Q: The target is elongation factor Tu from Neisseria elongata: MQCHIVWDKTWFAGKGRPCPNPVACTLYTQLHLPDGGWSVVPEFSDTPPALPSGESMAEKVYFLVESVPHELLQPGFAFNFMSGGHTVGRCTVIAPSHSG

The starting minibinder is: GKKKILKLLKEVKKVYKKNPKDYEKQIKILEKAAKEAGKYKKYIRSSIKQYKELVKYSKDDFKKRVQLGLVVVALGDLAGDDSYEKFFDYLIN

Computed backbone of the complex, before any changes:
Amino acid sequence: MQCHIVWDKTWFAGKGRPCPNPVACTLYTQLHLPDGGWSVVPEFSDTPPALPSGESMAEKVYFLVESVPHELLQPGFAFNFMSGGHTVGRCTVIAPSHSG
Amino acid sequence: GKKKILKLLKEVKKVYKKNPKDYEKQIKILEKAAKEAGKYKKYIRSSIKQYKELVKYSKDDFKKRVQLGLVVVALGDLAGDDSYEKFFDYLIN
Repeated sequence: MQCHIVWDKTWFAGKGRPCPNPVACTLYTQLHLPDGGWSVVPEFSDTPPALPSGESMAEKVYFLVESVPHELLQPGFAFNFMSGGHTVGRCTVIAPSHSG
Repeated sequence: GKKKILKLLKEVKKVYKKNPKDYEKQIKILEKAAKEAGKYKKYIRSSIKQYKELVKYSKDDFKKRVQLGLVVVALGDLAGDDSYEKFFDYLIN
């Protein structure tokens, strides 16, 4: 599964920083649900698709631990990208773009 | 409160640097810090539970370091101290 991220431009502007543009790297975040939070790992390609400023595409997204049902990461599932206790983006799970 | 969280984070960092695999001491300190997390307590406890799961069942030490880092960064942020992002970098590099 892939993950489209819309970064919070207002948050990063308030910090005096541009929105992230991850390339060839792995980030680590947390997903919050009503009953708890889980560690989520977006991985970014060395050749990411061209997207508008403030948007990114993770080529893979998965949970760090196996106890969480990985099937939760289905197309259309959305969650907040957390940096510590702050929401810094919005993630939406999508099907791989080159599966065909 | 925040002061107690910061004291406990300094202690877990010290414990880790002395013996990275003393998971029992690390977890005890983190659980004490979680009690101080206010409305975020359930997310911190869930994050610690994931660390416990990795410690008990995973052979991947890198995943353990990532999860520890995520717990301490979250606690640091709650206490107004973002220096634990550097400790996270230390853990995964």

A: Every structure and binding outcome here is computed rather than measured.

Q: With the start as the template, how's binding affected by Ser47Ala, Glu53Asp and Leu70Phe? The binder's Ser47 and Glu53 hydrogen-bond to target Gln30 and Ser67 respectively, and its Leu70 rests against target Tyr28.

A: Very negatively, by prediction. Phe70 spreads across target Tyr28, Thr29 and Gln30, but Ala47 and Asp53 lose the hydrogen bonds, which may outweigh the added contact.

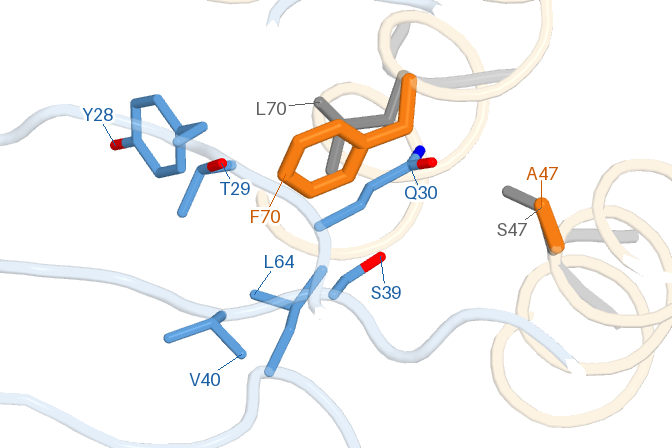
Leu70Phe and Ser47Ala near target Tyr28 and Gln30, with old side chains gray, new ones orange and target residues blue. In every panel, a dashed line is a polar contact in that particular model; only those that persist from model to model count as bonds in the text.

Q: Could Gln50Ala, Leu54Phe and Phe62Val give a tighter hold? Gln50 bonds to the backbone of target Gly37 and Ser39, Leu54 touches target Leu64 and Val65, and Phe62 meets target Tyr28.

A: No, a far looser hold is predicted. No reliable bound arrangement emerges, so contacts cannot explain the loss.

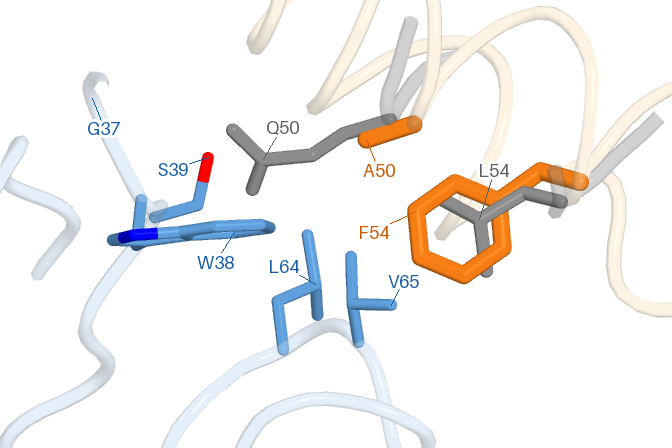
Gln50Ala and Leu54Phe near target Trp38, Leu64 and Val65.

Q: Are Ser47Gly and Phe88Ile bad news for binding? Ser47 bonds to target Gln30, while Phe88 leans on target Tyr28.

A: Yes, predicted binding suffers. Ile88 still reaches target Tyr28, but glycine has no hydroxyl for Gln30 and may also loosen the binder's helix.

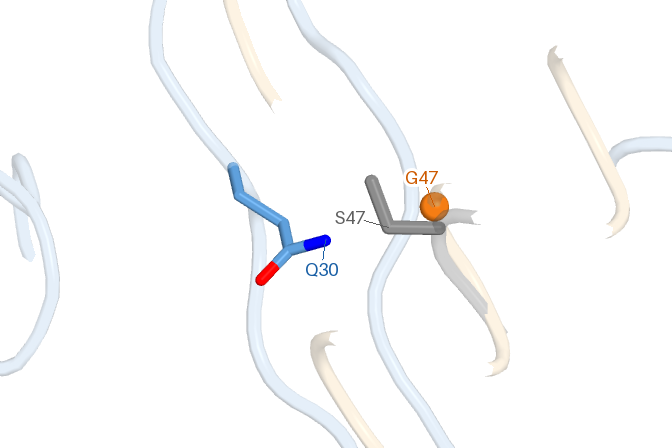
Ser47Gly beside target Gln30.

Q: With Glu53Gln and Phe88Tyr, would the binder hold more firmly? Glu53 bonds to both side chain and backbone of target Ser67, and Phe88 touches target Tyr28.

A: No, much less firmly in the model. Tyr88 keeps its contact, but Gln53 loses the backbone bond, and binder Ser47 releases target Gln30. Those missing bonds plausibly contribute.

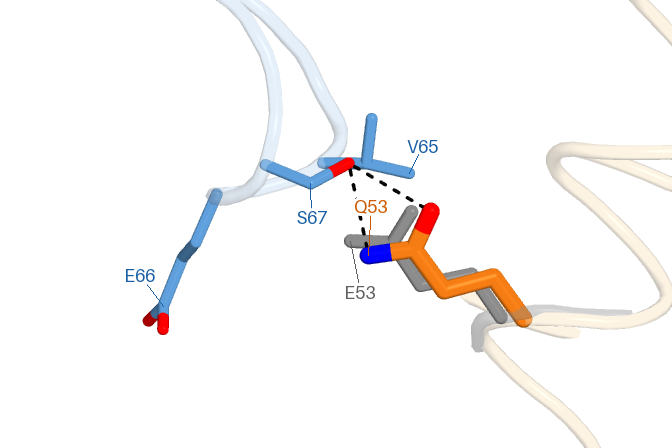
Glu53Gln near target Val65, Glu66 and Ser67.

Q: Relative to the template, is the Glu53Asn and Ala74Phe candidate tighter or looser? Glu53 bonds to target Ser67, and Ala74 only grazes target Gln30 and Gly84.

A: Neither; predicted affinity is about the same, so the template stays. Asn53 loses its bonds, while Phe74 covers target Gln30, His32 and Gly84, perhaps compensating.

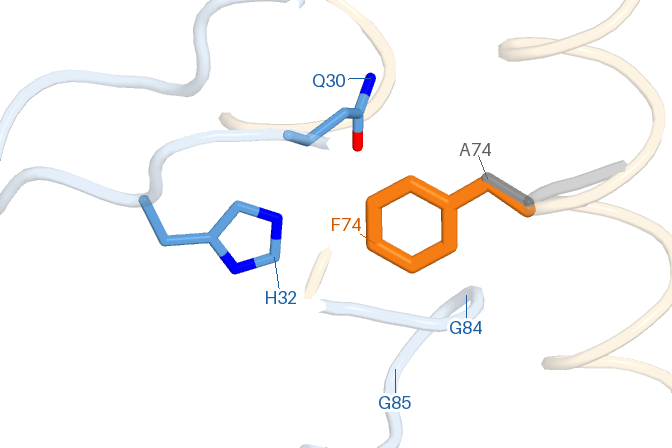
Ala74Phe near target Gln30, His32 and Gly84.

Q: How's binding affected by Tyr40Lys, Leu54Arg and Asp77Glu? Tyr40 has no lasting contact, Leu54 meets target Leu64 and Val65, and Asp77 bonds to target Gly85 and His86.

A: Negatively, with a large predicted drop and no dependable placement of the binder. Charged arginine may suit that hydrophobic patch poorly, though no contacts confirm it.

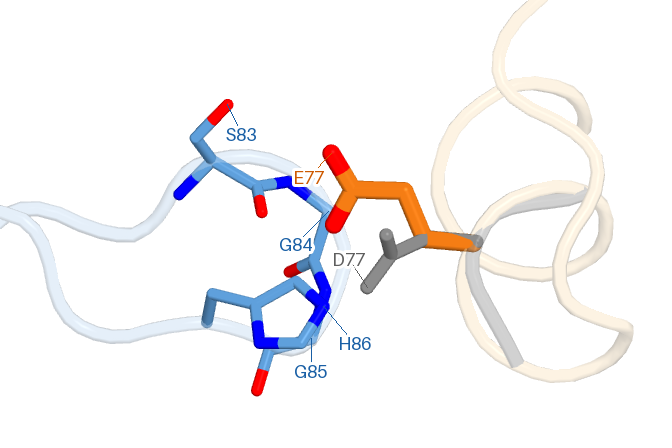
Asp77Glu, overlaid on the earlier design's pose, near target Gly85 and His86.

Q: Could Tyr43Leu, Ser47Trp and Phe88Tyr tighten the hold? Tyr43 lies against target His32 and Gly36, Ser47 bonds to target Gln30, and Phe88 touches target Tyr28.

A: No, the modelled hold is looser. Leu43 keeps both contacts, Trp47 trades the bond for packing against target Gln30, His32 and Gly37, and Tyr88 nearly leaves target Tyr28. Either of the last two could be responsible.

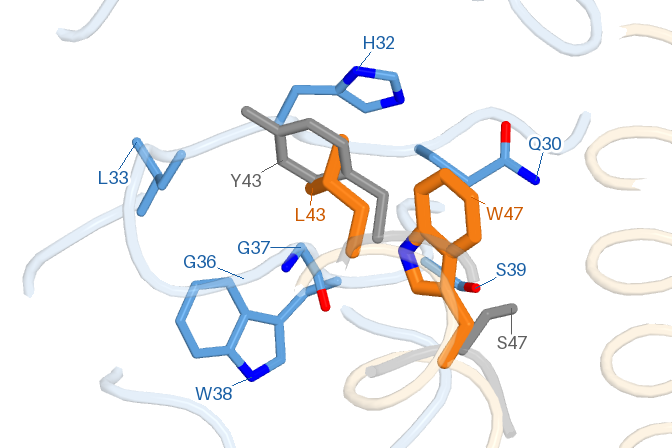
Tyr43Leu and Ser47Trp near target Gln30, His32 and Gly36.

Q: Frankly, are Ser47Trp, Leu70Phe and Glu85Met bad news? The original residues respectively bond to target Gln30, touch Tyr28 and skim Ser83.

A: Yes, computed binding suffers badly. Trp47 does bond to target Gln30 here, but Phe70 shifts from target Tyr28 to Thr29 and Gln30, and Met85 finds no stable partner. Two bulky rings may crowd this area.

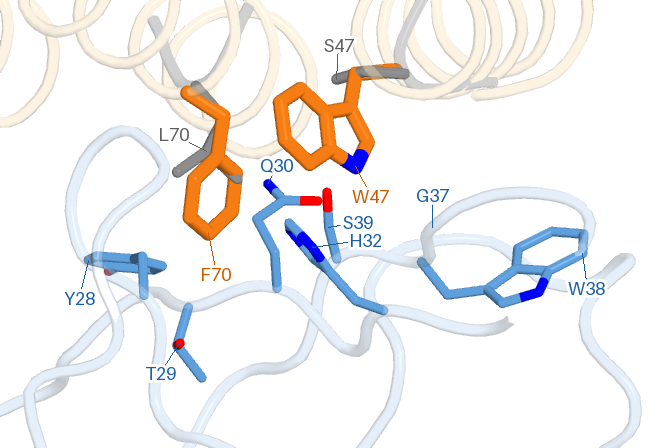
Leu70Phe and Ser47Trp near target Tyr28, Gln30 and His32.

Q: Would Tyr43Thr, Gln50Glu and Asp77Ser make the grip firmer? Tyr43 touches target His32 and Gly36, Gln50 bonds to target Gly37 and Ser39, and Asp77 to target Gly85 and His86.

A: Yes, firmer by prediction, and this candidate becomes the template. Thr43 and Ser77 keep those contacts, while Glu50 keeps the Ser39 backbone bond. Binder Asp82 and Glu85 gain bonds to target His86 and Ser83. Smaller side chains may let the binder settle closer, but no single edit can take the credit.

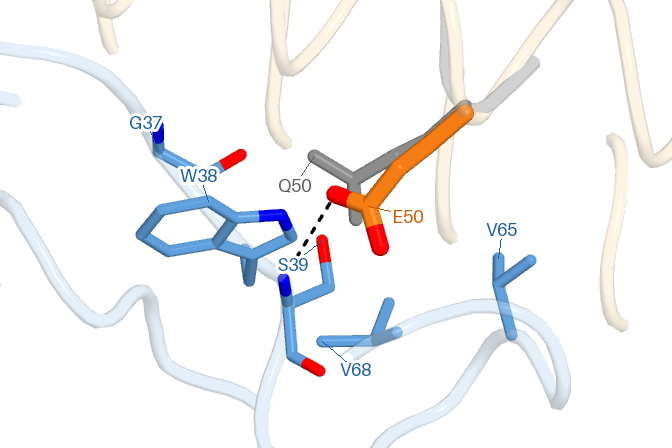
Gln50Glu near target Trp38, Ser39 and Val65.

Q: Against this template, is the Thr43Tyr, Glu53Gln and Asp82Ala candidate tighter or looser? Thr43 touches target His32 and Gly36, Glu53 bonds to target Ser67, and Asp82 to target His86.

A: Looser, the prediction says. Tyr43 adds bonds to target Gln30 and Leu33, and Gln53 keeps its bond. However, Ala82 loses target His86 and binder Ser47 loses target Gln30, which may cost more.

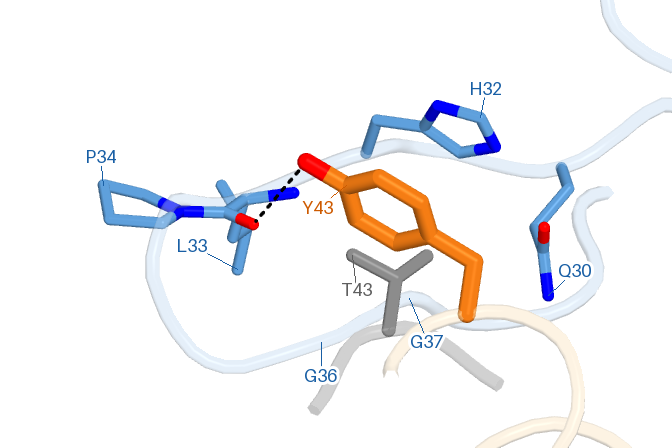
Thr43Tyr near target Gln30, His32 and Leu33.

Q: How's binding affected by Lys63His and Phe88Asn? Lys63 sits against target Leu64, and Phe88 against target Tyr28.

A: Negatively, as modelled. His63 still touches target Leu64, but binder Val66 and Gln67 slip off it, and Asn88 leaves target Tyr28. Reduced hydrophobic contact is the likely cause.

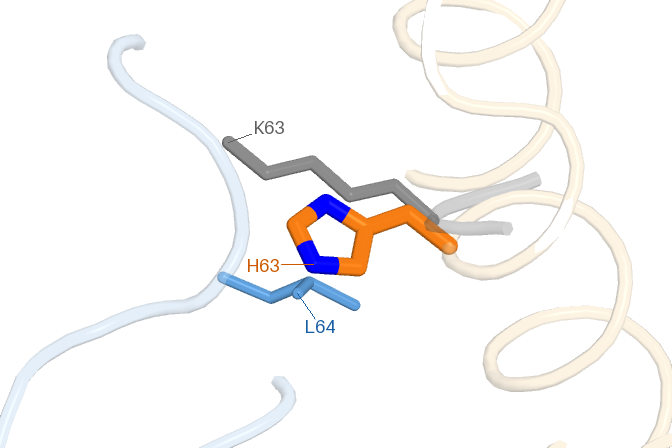
Lys63His beside target Leu64.

Q: Could Ser46Ala, Val73Thr and Ser77Phe give a tighter hold? Ser46 bonds to target Gly37, Val73 brushes target Gly84, and Ser77 bonds to target Gly85 and His86.

A: No, a much looser hold is expected. Thr73 changes little, Ala46 touches only target Gly36, and Phe77 lies across target Gly84 to His86. Both serines' hydrogen bonds disappear, and packing seems a poor substitute.

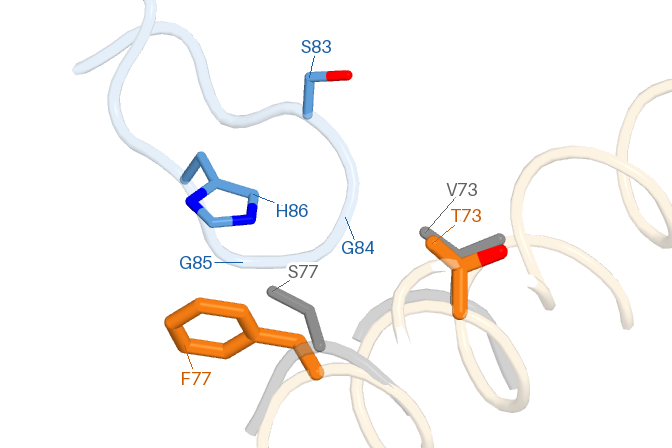
Ser77Phe and Val73Thr near target Gly84, Gly85 and His86.

Q: Are Lys42Tyr, Glu50Asp and Leu70Trp bad news? Lys42 skims target Pro34 and Gly36, Glu50 engages target Trp38, Ser39 and Val65, and Leu70 meets target Tyr28.

A: Yes, predicted binding falls steeply. Tyr42 stays peripheral, and Trp70 exchanges target Tyr28 for Thr29, Gln30, Met82 and Gly84. Asp50 retains only target Val65, probably being too short for the rest.

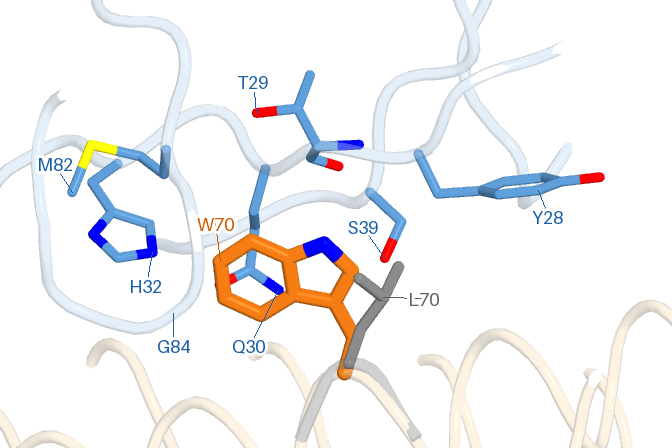
Leu70Trp near target Tyr28, Thr29 and Met82.

Q: With Thr43Ser, Ser46Phe and Ser47Leu, would the binder hold more firmly? Thr43 touches target His32 and Gly36, and the two serines bond to target Gly37 and Gln30.

A: No, less firmly by computation. Ser43 bonds to target His32, while Phe46 and Leu47 press against target Gly37 and Trp38. Neither large side chain can hydrogen-bond, which likely hurts.

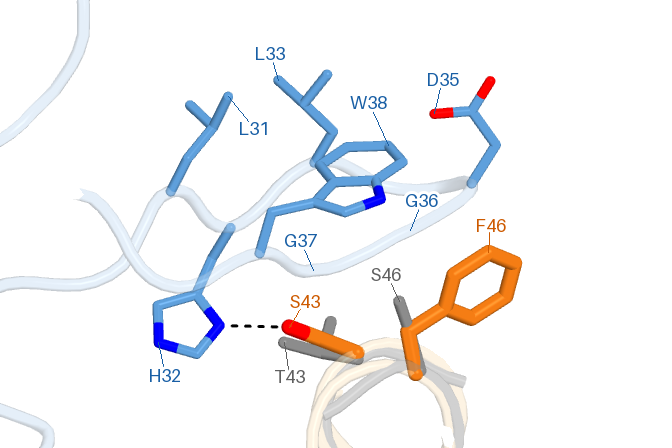
Ser46Phe and Thr43Ser near target His32, Gly37 and Trp38.

Q: Is the Ser46Gly, Glu50Thr and Glu85Lys candidate tighter or looser than the template? The current residues bond to target Gly37, Ser39 and Ser83, respectively.

A: Far looser, by prediction. All three bonds go, although Thr50 finds the backbone of target Gly37. As with aspartate, position 50 loses target Trp38, suggesting that reach matters.

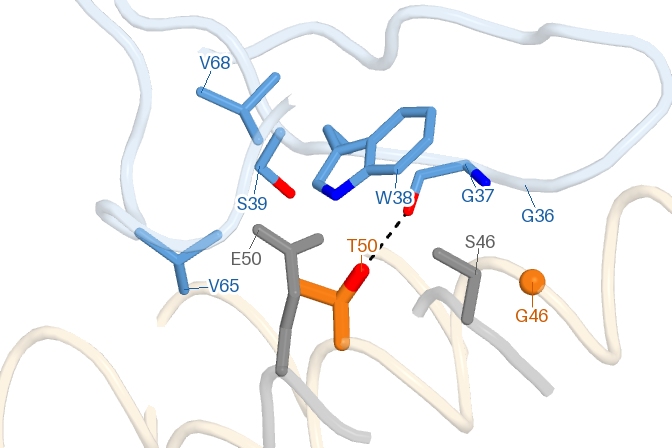
Glu50Thr and Ser46Gly near target Gly37, Trp38 and Ser39.

Q: How's binding affected by Gln67Asn and Val73Gln? Gln67 bonds to target Ser39 and touches Leu64, while Val73 hardly reaches target Gly84.

A: Positively, in the model, and both edits join the template. Asn67 keeps the bond but leaves target Leu64. Gln73 rests on target Gly84 and bonds to Ser83, replacing binder Glu85 there. Binder Ser47 also gains bonds to target Gly37, so the pair may improve the overall fit.

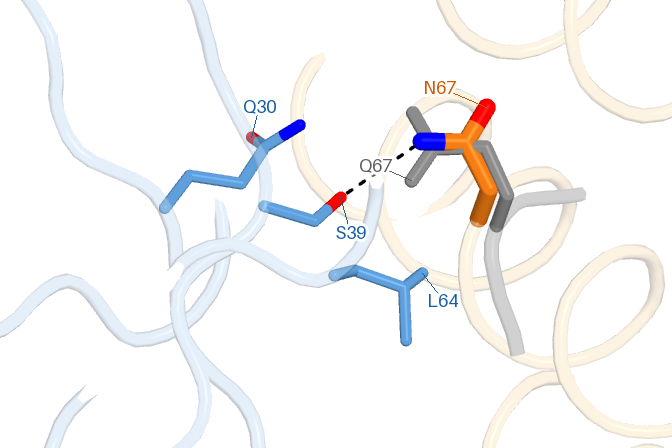
Gln67Asn near target Gln30, Ser39 and Leu64.

Q: Could Thr43Ser, Val66Glu and Asn67His tighten the hold? Thr43 contacts target His32, Leu33 and Gly36, Val66 touches target Tyr28 and Leu64, and Asn67 bonds to target Ser39.

A: No, the predicted hold is far looser, with no trustworthy complex to inspect. Placing a charge against those hydrophobic target residues is one possible cause.

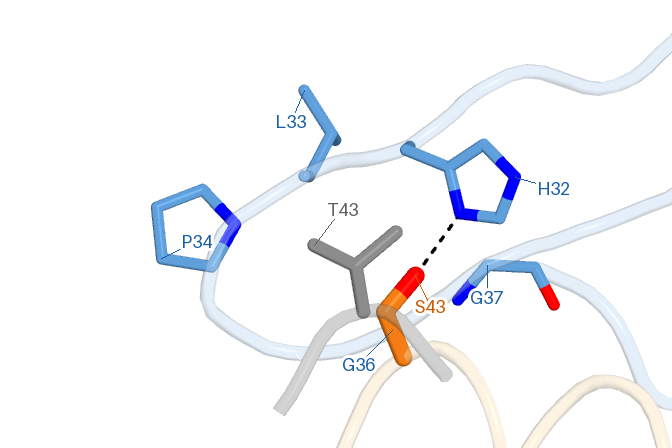
Thr43Ser near target His32, Leu33 and Gly36.

Q: Honestly, are Ser47Leu, Leu70Gln and Gln73Glu bad news? Ser47 bonds to target Gln30 and Gly37, Leu70 covers target Tyr28 to Gln30 plus Ser39, and Gln73 bonds to target Ser83.

A: Yes, modelled binding suffers. Gln70 bonds to target Thr29, Gln30 and Ser39 but abandons Tyr28, while Leu47 and Glu73 touch the target without bonding. The new bonds apparently fail to repay the losses.

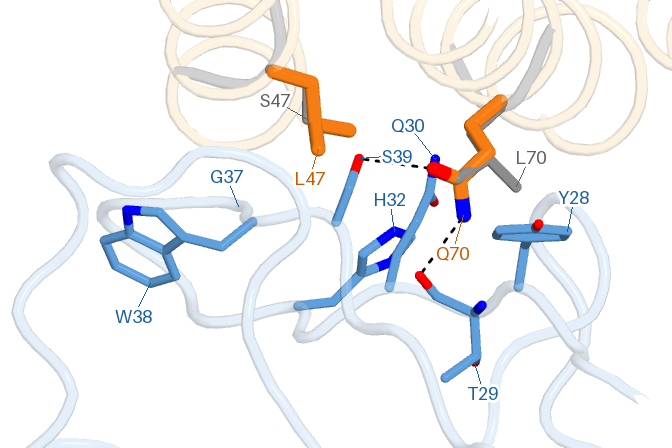
Leu70Gln and Ser47Leu near target Tyr28, Gln30 and Ser39.

Q: Which candidate is best overall?

A: The one carrying Tyr43Thr, Gln50Glu, Gln67Asn, Val73Gln and Asp77Ser, predicted to bind far better than the start: GKKKILKLLKEVKKVYKKNPKDYEKQIKILEKAAKEAGKYKKTIRSSIKEYKELVKYSKDDFKKRVNLGLVVQALGSLAGDDSYEKFFDYLIN

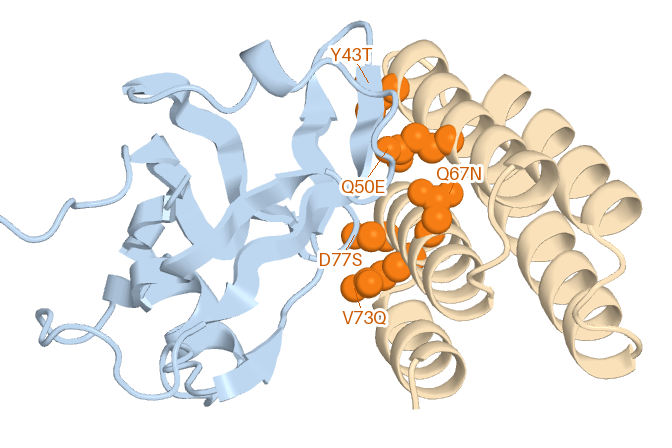
The final complex, with the target pale blue, the binder pale orange and side chains that differ from the start as orange spheres.

Q: What does this target want from a binder?

A: Because the edits come in groups, lessons about single positions are inferences. The predictions favor small hydroxyl-bearing residues facing the target's glycine-rich stretches: binder Thr43, Ser46 and Ser47 by target Gly36, Gly37 and nearby Gln30, and binder Ser77 by target Gly85 and His86. Other polar side chains complete the network, with binder Glu50 and Asn67 reaching target Ser39, and binder Glu53, Gln73 and Asp82 reaching target Ser67, Ser83 and His86, respectively.

They also favor hydrophobic cover for target Tyr28, Leu64 and Val65, supplied by binder Leu54, Phe62, Val66, Leu70 and Phe88. They disfavor candidates that replace the serines at binder positions 46 or 47, shorten position 50, put charge at 54 or 66, swap out Phe88, or make position 70 aromatic or polar, even when the replacement touches more of the target.